Interviewer: The target is a bacterial DUF4258 domain-containing protein: MHELNPEAAATFIRDILTDRHRGSISFTKHARKQMALRGYTTQDVIHILGSGMVMDKDLKPNGQLHCRVEGRDLDGDMGIVVTAILDESRLLVITVLGGT

The starting design is a 94-residue minibinder: MSGIERFLREILEEIRREHGFPDSVLERIFELFKEIIKRSRRFGFDPDNIEDIEEIFAFFINLDELTPEEMDAYFTMADYVLKNADRFRELYRQ

Computed backbone of the complex, before any changes:
Amino acid sequence: MHELNPEAAATFIRDILTDRHRGSISFTKHARKQMALRGYTTQDVIHILGSGMVMDKDLKPNGQLHCRVEGRDLDGDMGIVVTAILDESRLLVITVLGGT
Amino acid sequence: MSGIERFLREILEEIRREHGFPDSVLERIFELFKEIIKRSRRFGFDPDNIEDIEEIFAFFINLDELTPEEMDAYFTMADYVLKNADRFRELYRQ
């Protein structure tokens, strides 16, 4: 479970985002600063995470998985979200970046 | 001391002058940056992409190892490295 291929990681992220009872998403202080600088709303980030592709992943010693997710924001522009999958129900957005 | 390590020390001295982080925090951040740069090379990140540089530091960090102050220092240092991207790229390739 904690070592997922990219497609499985993307599905895991989408499942968390759509789980109305247990799913949650939070943002680091740094992520909020970067979102403000780049003009990204929470809805833009959620759209990228929910519709994007996991381009890279790194499994941490504590079992959390960091994912680089590339997708389109609500304006259709490419963006990148670096998020941690903390467990089966929690996402933590670490930062946001521009597209490739 | 390698060129990249000397560069990181110069950045830390600049941060020490401009910010109020304790020396113990800055030393921990120095060691962490060295480790993450080493891992990023094995990962194959391209330093010519400025956005990939910040991604490296966000992607490879172990979140549970840092206090909030240490996390603030960590991303402050990432910002300073980005401001010196040309020097970073040159040294990263060595």

How does it sit?

Designer: Every structure and binding verdict here is computed, not measured. The binder's third helix lies against the target's strands. From it, Phe59 rests on the target's Asp56 to Asp58 and His66 to Arg68, Glu54 hydrogen-bonds to His30 and Thr95, and Glu55 forms a salt bridge with Arg68. Binder residues 59 to 61 make backbone hydrogen bonds with target Lys60.

Interviewer: True or false: with E51Y and F60W, the binder binds less well than the starting baseline.

Designer: True, by prediction. In helix 3, Glu51 touches target Gly98 and Phe60 touches target Asp58. The variant cannot be placed reliably. Added bulk may be responsible, at either position.

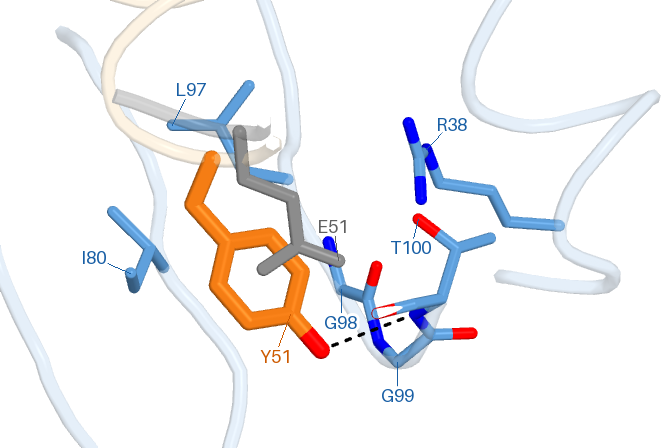
E51Y near target Arg38, Leu97 and Gly98, with the old side chain gray, the new one orange and target residues blue. Each close-up shows one of several predicted models, with close polar atoms joined by dashes; the text goes by what most predictions agree on, which may be fewer bonds.

Interviewer: Do F59T and F60N compromise recognition of the target?

Designer: Yes, predicted recognition suffers. Two aromatic rings lying against the target become small polar groups, and no convincing pose emerges. Lost packing is a plausible cause.

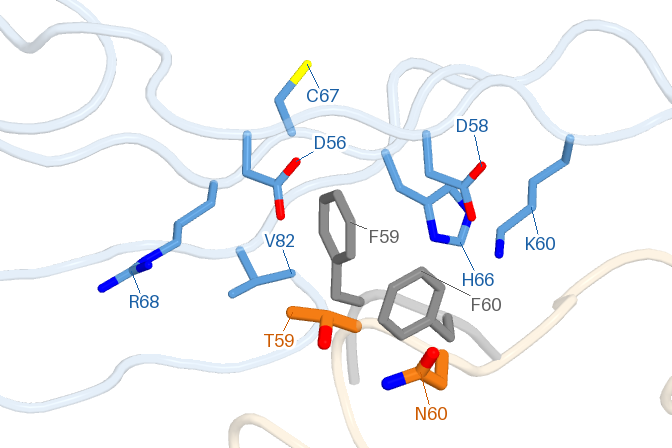
F59T and F60N near target Asp58, Lys60 and His66.

Interviewer: Your verdict on E54D with L82M: a help, a hindrance or neither?

Designer: A predicted help, so both enter the baseline. Asp54 keeps the hydrogen bonds to target His30 and Thr95, and now nestles against them instead of Leu97. Position 82, in helix 4, has no lasting contact either way. The shorter acid may fit more snugly, though this round doesn't isolate it.

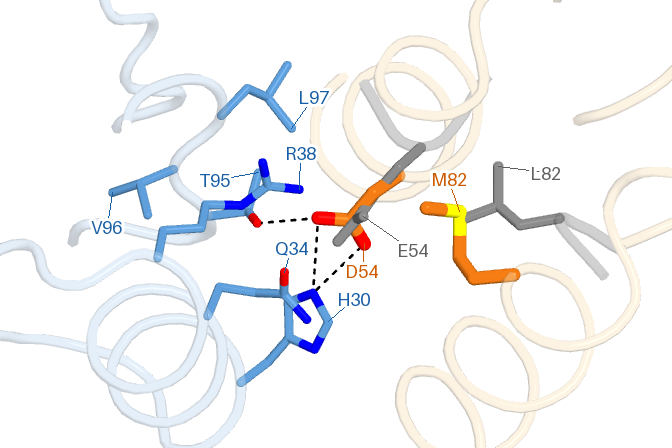
E54D and L82M, shown with target His30, Thr95 and Leu97.

Interviewer: Is binding worse or better with F59L and F60Y?

Designer: Worse, as modelled. Leu59 retains the phenylalanine's contacts, while Tyr60 keeps the backbone bond to target Lys60 and adds contact with Asp58. The contacts don't explain the drop.

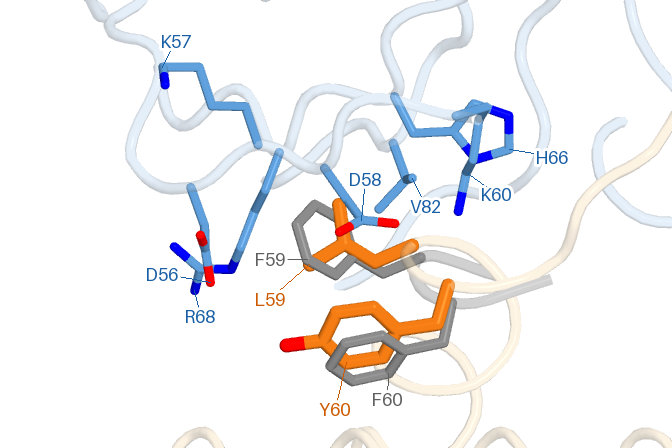
F59L and F60Y near target Asp58, Lys60 and His66.

Interviewer: Is the variant with E55S and F75Y stronger or weaker than the baseline?

Designer: Much weaker, by prediction, with no dependable pose. Serine cannot reproduce Glu55's salt bridge to target Arg68. In helix 4, tyrosine adds a hydroxyl to the ring resting on target His30 and Ile94. Either could be costly.

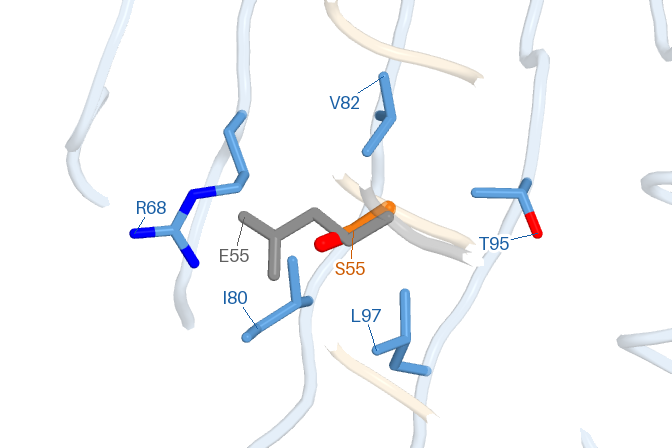
E55S near target Arg68 and Leu97.

Interviewer: True or false: F59M with D79V falls short of the baseline.

Designer: True, predicted binding falls sharply, and the binder's placement becomes uncertain. Methionine replaces the flat ring beside target His66 with a flexible chain, while valine removes the charge that Asp79, in helix 4, pairs with target Lys33.

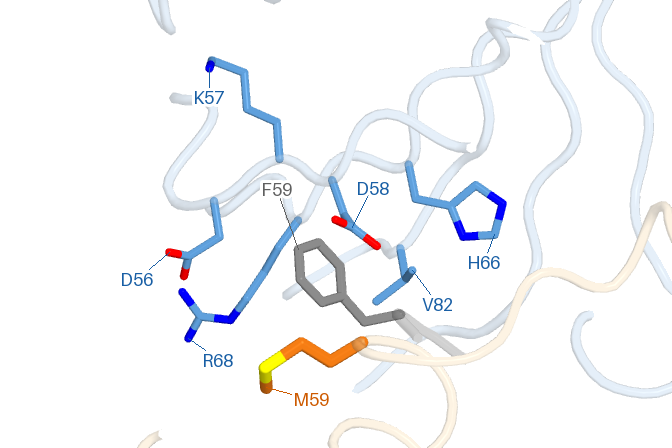
F59M, laid onto the earlier design's pose, near target Asp56, Asp58 and His66.

Interviewer: Do D54S and N62V compromise recognition?

Designer: Yes, in the model. Ser54 only grazes target His30, losing the hydrogen bonds to it and Thr95. The binder's loop residue 62 merely brushes the target before and after, so I suspect those lost bonds.

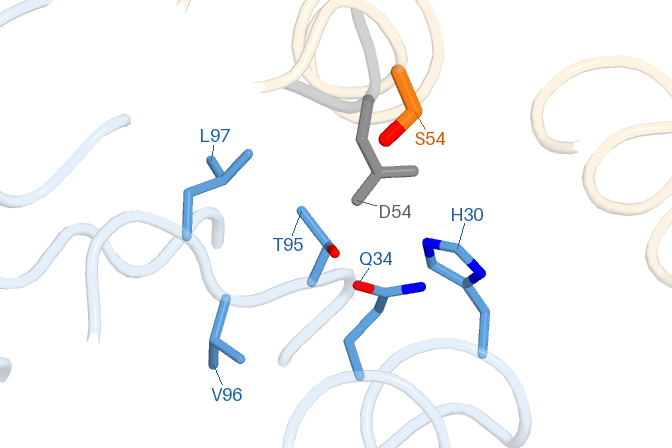
D54S near target His30 and Thr95.

Interviewer: Is D54H with I61Q a help or a hindrance?

Designer: A large predicted hindrance, leaving no trustworthy pose. Histidine puts a ring where a small acid bonds to target His30 and Thr95. Ile61, in the loop after helix 3, has a backbone bond to target Lys60, which glutamine might disturb indirectly.

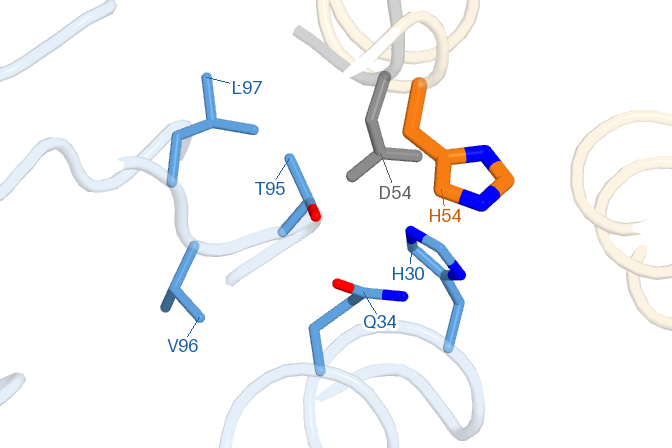
D54H near target His30, Gln34 and Thr95.

Interviewer: Is binding worse or better with F45R and A78L?

Designer: Far better, by prediction, and both join the baseline. Neither old residue has a consistent target contact. Arg45, in the loop before helix 3, now forms a salt bridge with target Asp56. Leu78, in helix 4, skims target His30, and binder Asp54 gains contact with Leu97. The new charge pair is an appealing explanation, but the leucine may contribute.

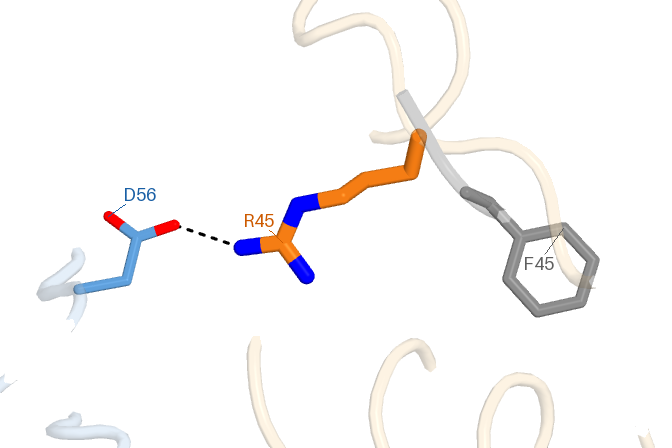
F45R near target Asp56.

Interviewer: Do F43Y and F59A make a stronger or weaker binder?

Designer: A far weaker one, as computed. Ala59 keeps the backbone bond to target Lys60 but loses its packing and its bond to His66. Tyr43, in helix 2, loses a faint contact with target Asp58. Binder Arg39's salt bridge to Asp58 also goes, as does some packing by Glu51 and Glu55, although Phe75 reaches target Thr28. Alanine probably leaves too much space unfilled.

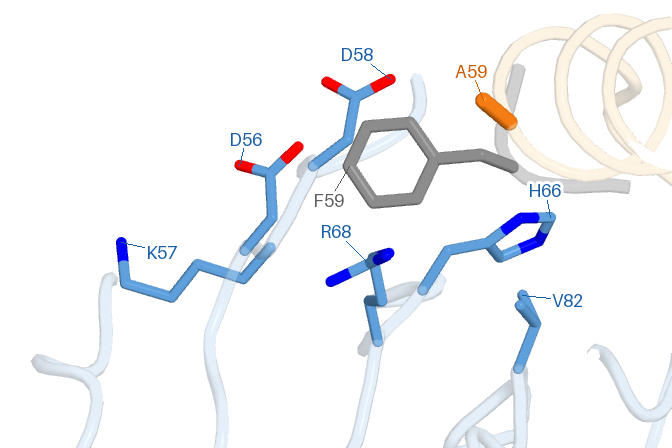
F59A near target Asp56, Asp58 and His66.

Interviewer: True or false: with F43K and F59L, binding is poorer than the baseline's.

Designer: False; it is predicted to improve, and this becomes the baseline. Leu59 preserves the ring's contacts, and Lys43 only brushes target Asp58, as Phe43 does. Binder Phe75 gains target Thr28, while Glu51 loses a hydrogen bond to Gly98 and Ala58 loses contact with Thr95. Lysine may suit the acidic neighbourhood. Since F59L also appears in a losing pair, its partner or the surrounding design seems to matter.

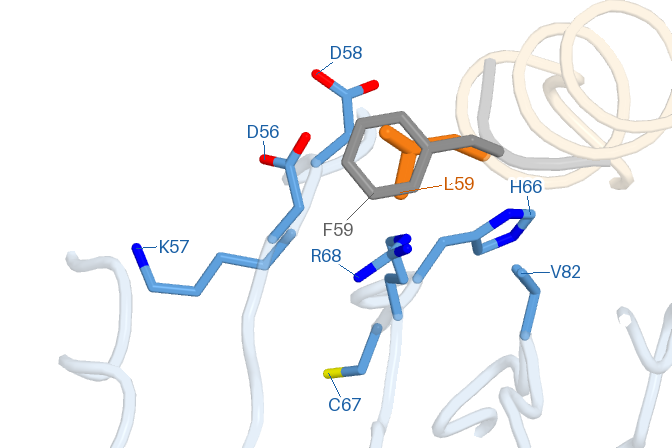
F59L near target Asp56, Asp58 and His66.

Interviewer: Do F60R and I61H compromise recognition?

Designer: Yes, severely, in the prediction. Both positions make backbone bonds with target Lys60, and the variant finds no reliable pose. Arginine might repel that lysine, or either substitution might reshape the end of the helix.

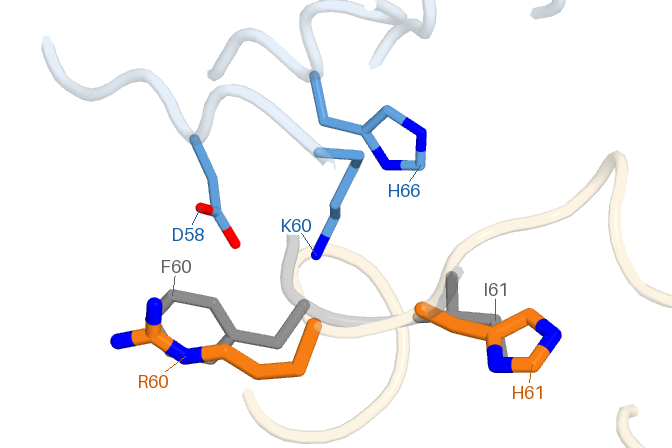
F60R and I61H near target Asp58, Lys60 and His66.

Interviewer: What is your verdict on D54Y with L59T?

Designer: A major hindrance to modelled binding, with no clear placement. Tyrosine is probably too large for Asp54's spot at target His30 and Thr95, and threonine offers less nonpolar surface than leucine beside His66.

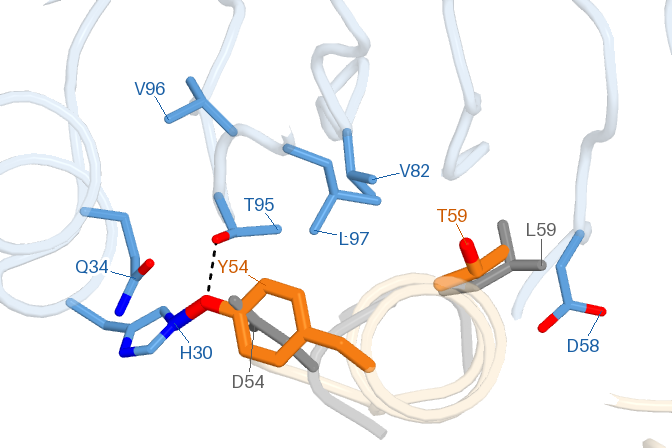
D54Y and L59T with target His30, Asp58 and Thr95.

Interviewer: Worse or better with E51R and L59I?

Designer: Much worse, by prediction, and the pose is unresolved. In the baseline, Glu51 pairs with target Arg38, so arginine would bring like charges together. Isoleucine branches closer to the backbone than leucine and may fit poorly. This round cannot separate the two.

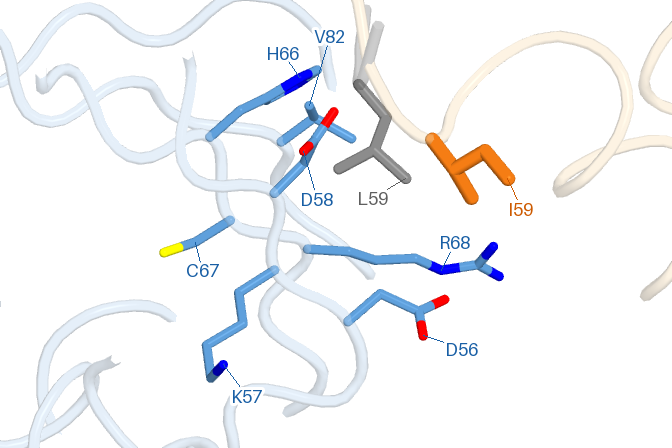
L59I near target Asp56, Asp58 and His66.

Interviewer: Is the variant with L59K and D64P stronger or weaker?

Designer: It is expected to be far weaker. Lys59 gains a salt bridge with target Asp56 and keeps its backbone bonds, but packs only against Asp58. In the binder's loop, Pro64 gives up Asp64's hydrogen bond to target Asn62 and just grazes Gln64. The new charge pair apparently cannot compensate.

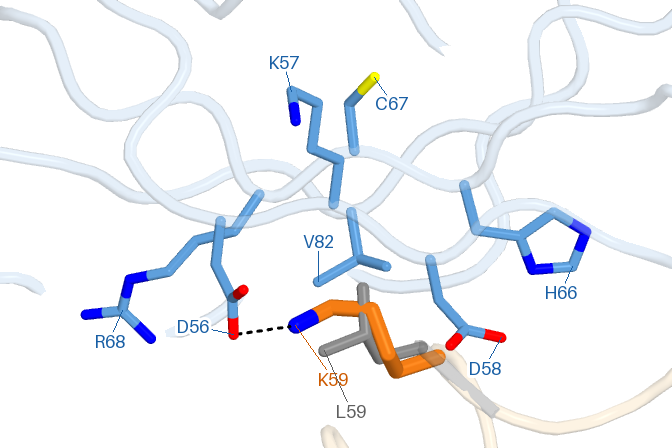
L59K near target Asp56, Asp58 and His66.

Interviewer: True or false: R39K with I61P binds less well than the baseline.

Designer: True, far less well in the model, which yields no credible pose. Lysine keeps the charge of Arg39, in helix 2, but may not reproduce its bridge to target Asp58. Proline restricts the backbone and lacks an amide hydrogen, which could disrupt residue 61's bond with target Lys60.

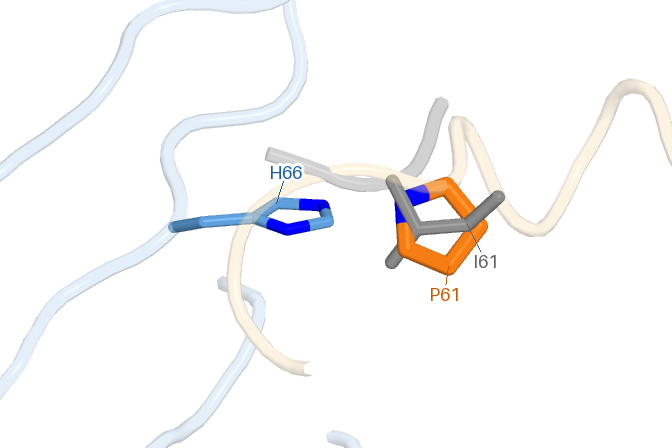
I61P near target His66.

Interviewer: Which design comes out best?

Designer: The one carrying F43K, F45R, E54D, F59L, A78L and L82M: MSGIERFLREILEEIRREHGFPDSVLERIFELFKEIIKRSRRKGRDPDNIEDIDEIFALFINLDELTPEEMDAYFTMLDYVMKNADRFRELYRQ

It is predicted to bind far better than the start, with a confidently modelled interface.

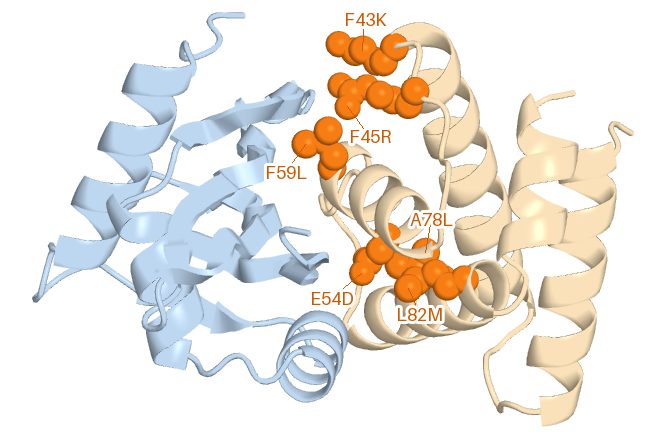
The final complex, with the target pale blue, the binder pale orange and side chains that differ from the start as orange spheres.

Interviewer: What does this target want from a binder?

Designer: The predictions favor a short acid at binder position 54, bonding to target His30 and Thr95, and leucine or phenylalanine at 59, against Asp56 to Asp58 and His66. The best design keeps Phe60 and Ile61 with their backbone bonds to target Lys60, and nonpolar Ala58, Leu63 and Phe75 over target Ile94.

Around that centre, they favor complementary charges: binder Arg39 and Arg45 facing target Asp58 and Asp56, and binder Glu51, Glu55 and Asp79 facing target Arg38, Arg68 and Lys33.

Because the substitutions come in pairs, single-position lessons are inferences. Still, the predictions argue against serine or rings at 54; small, charged or beta-branched residues, or methionine, at 59; replacing Phe60 or Ile61; proline in the loop after helix 3; and removing the acids that meet the target's positive charges.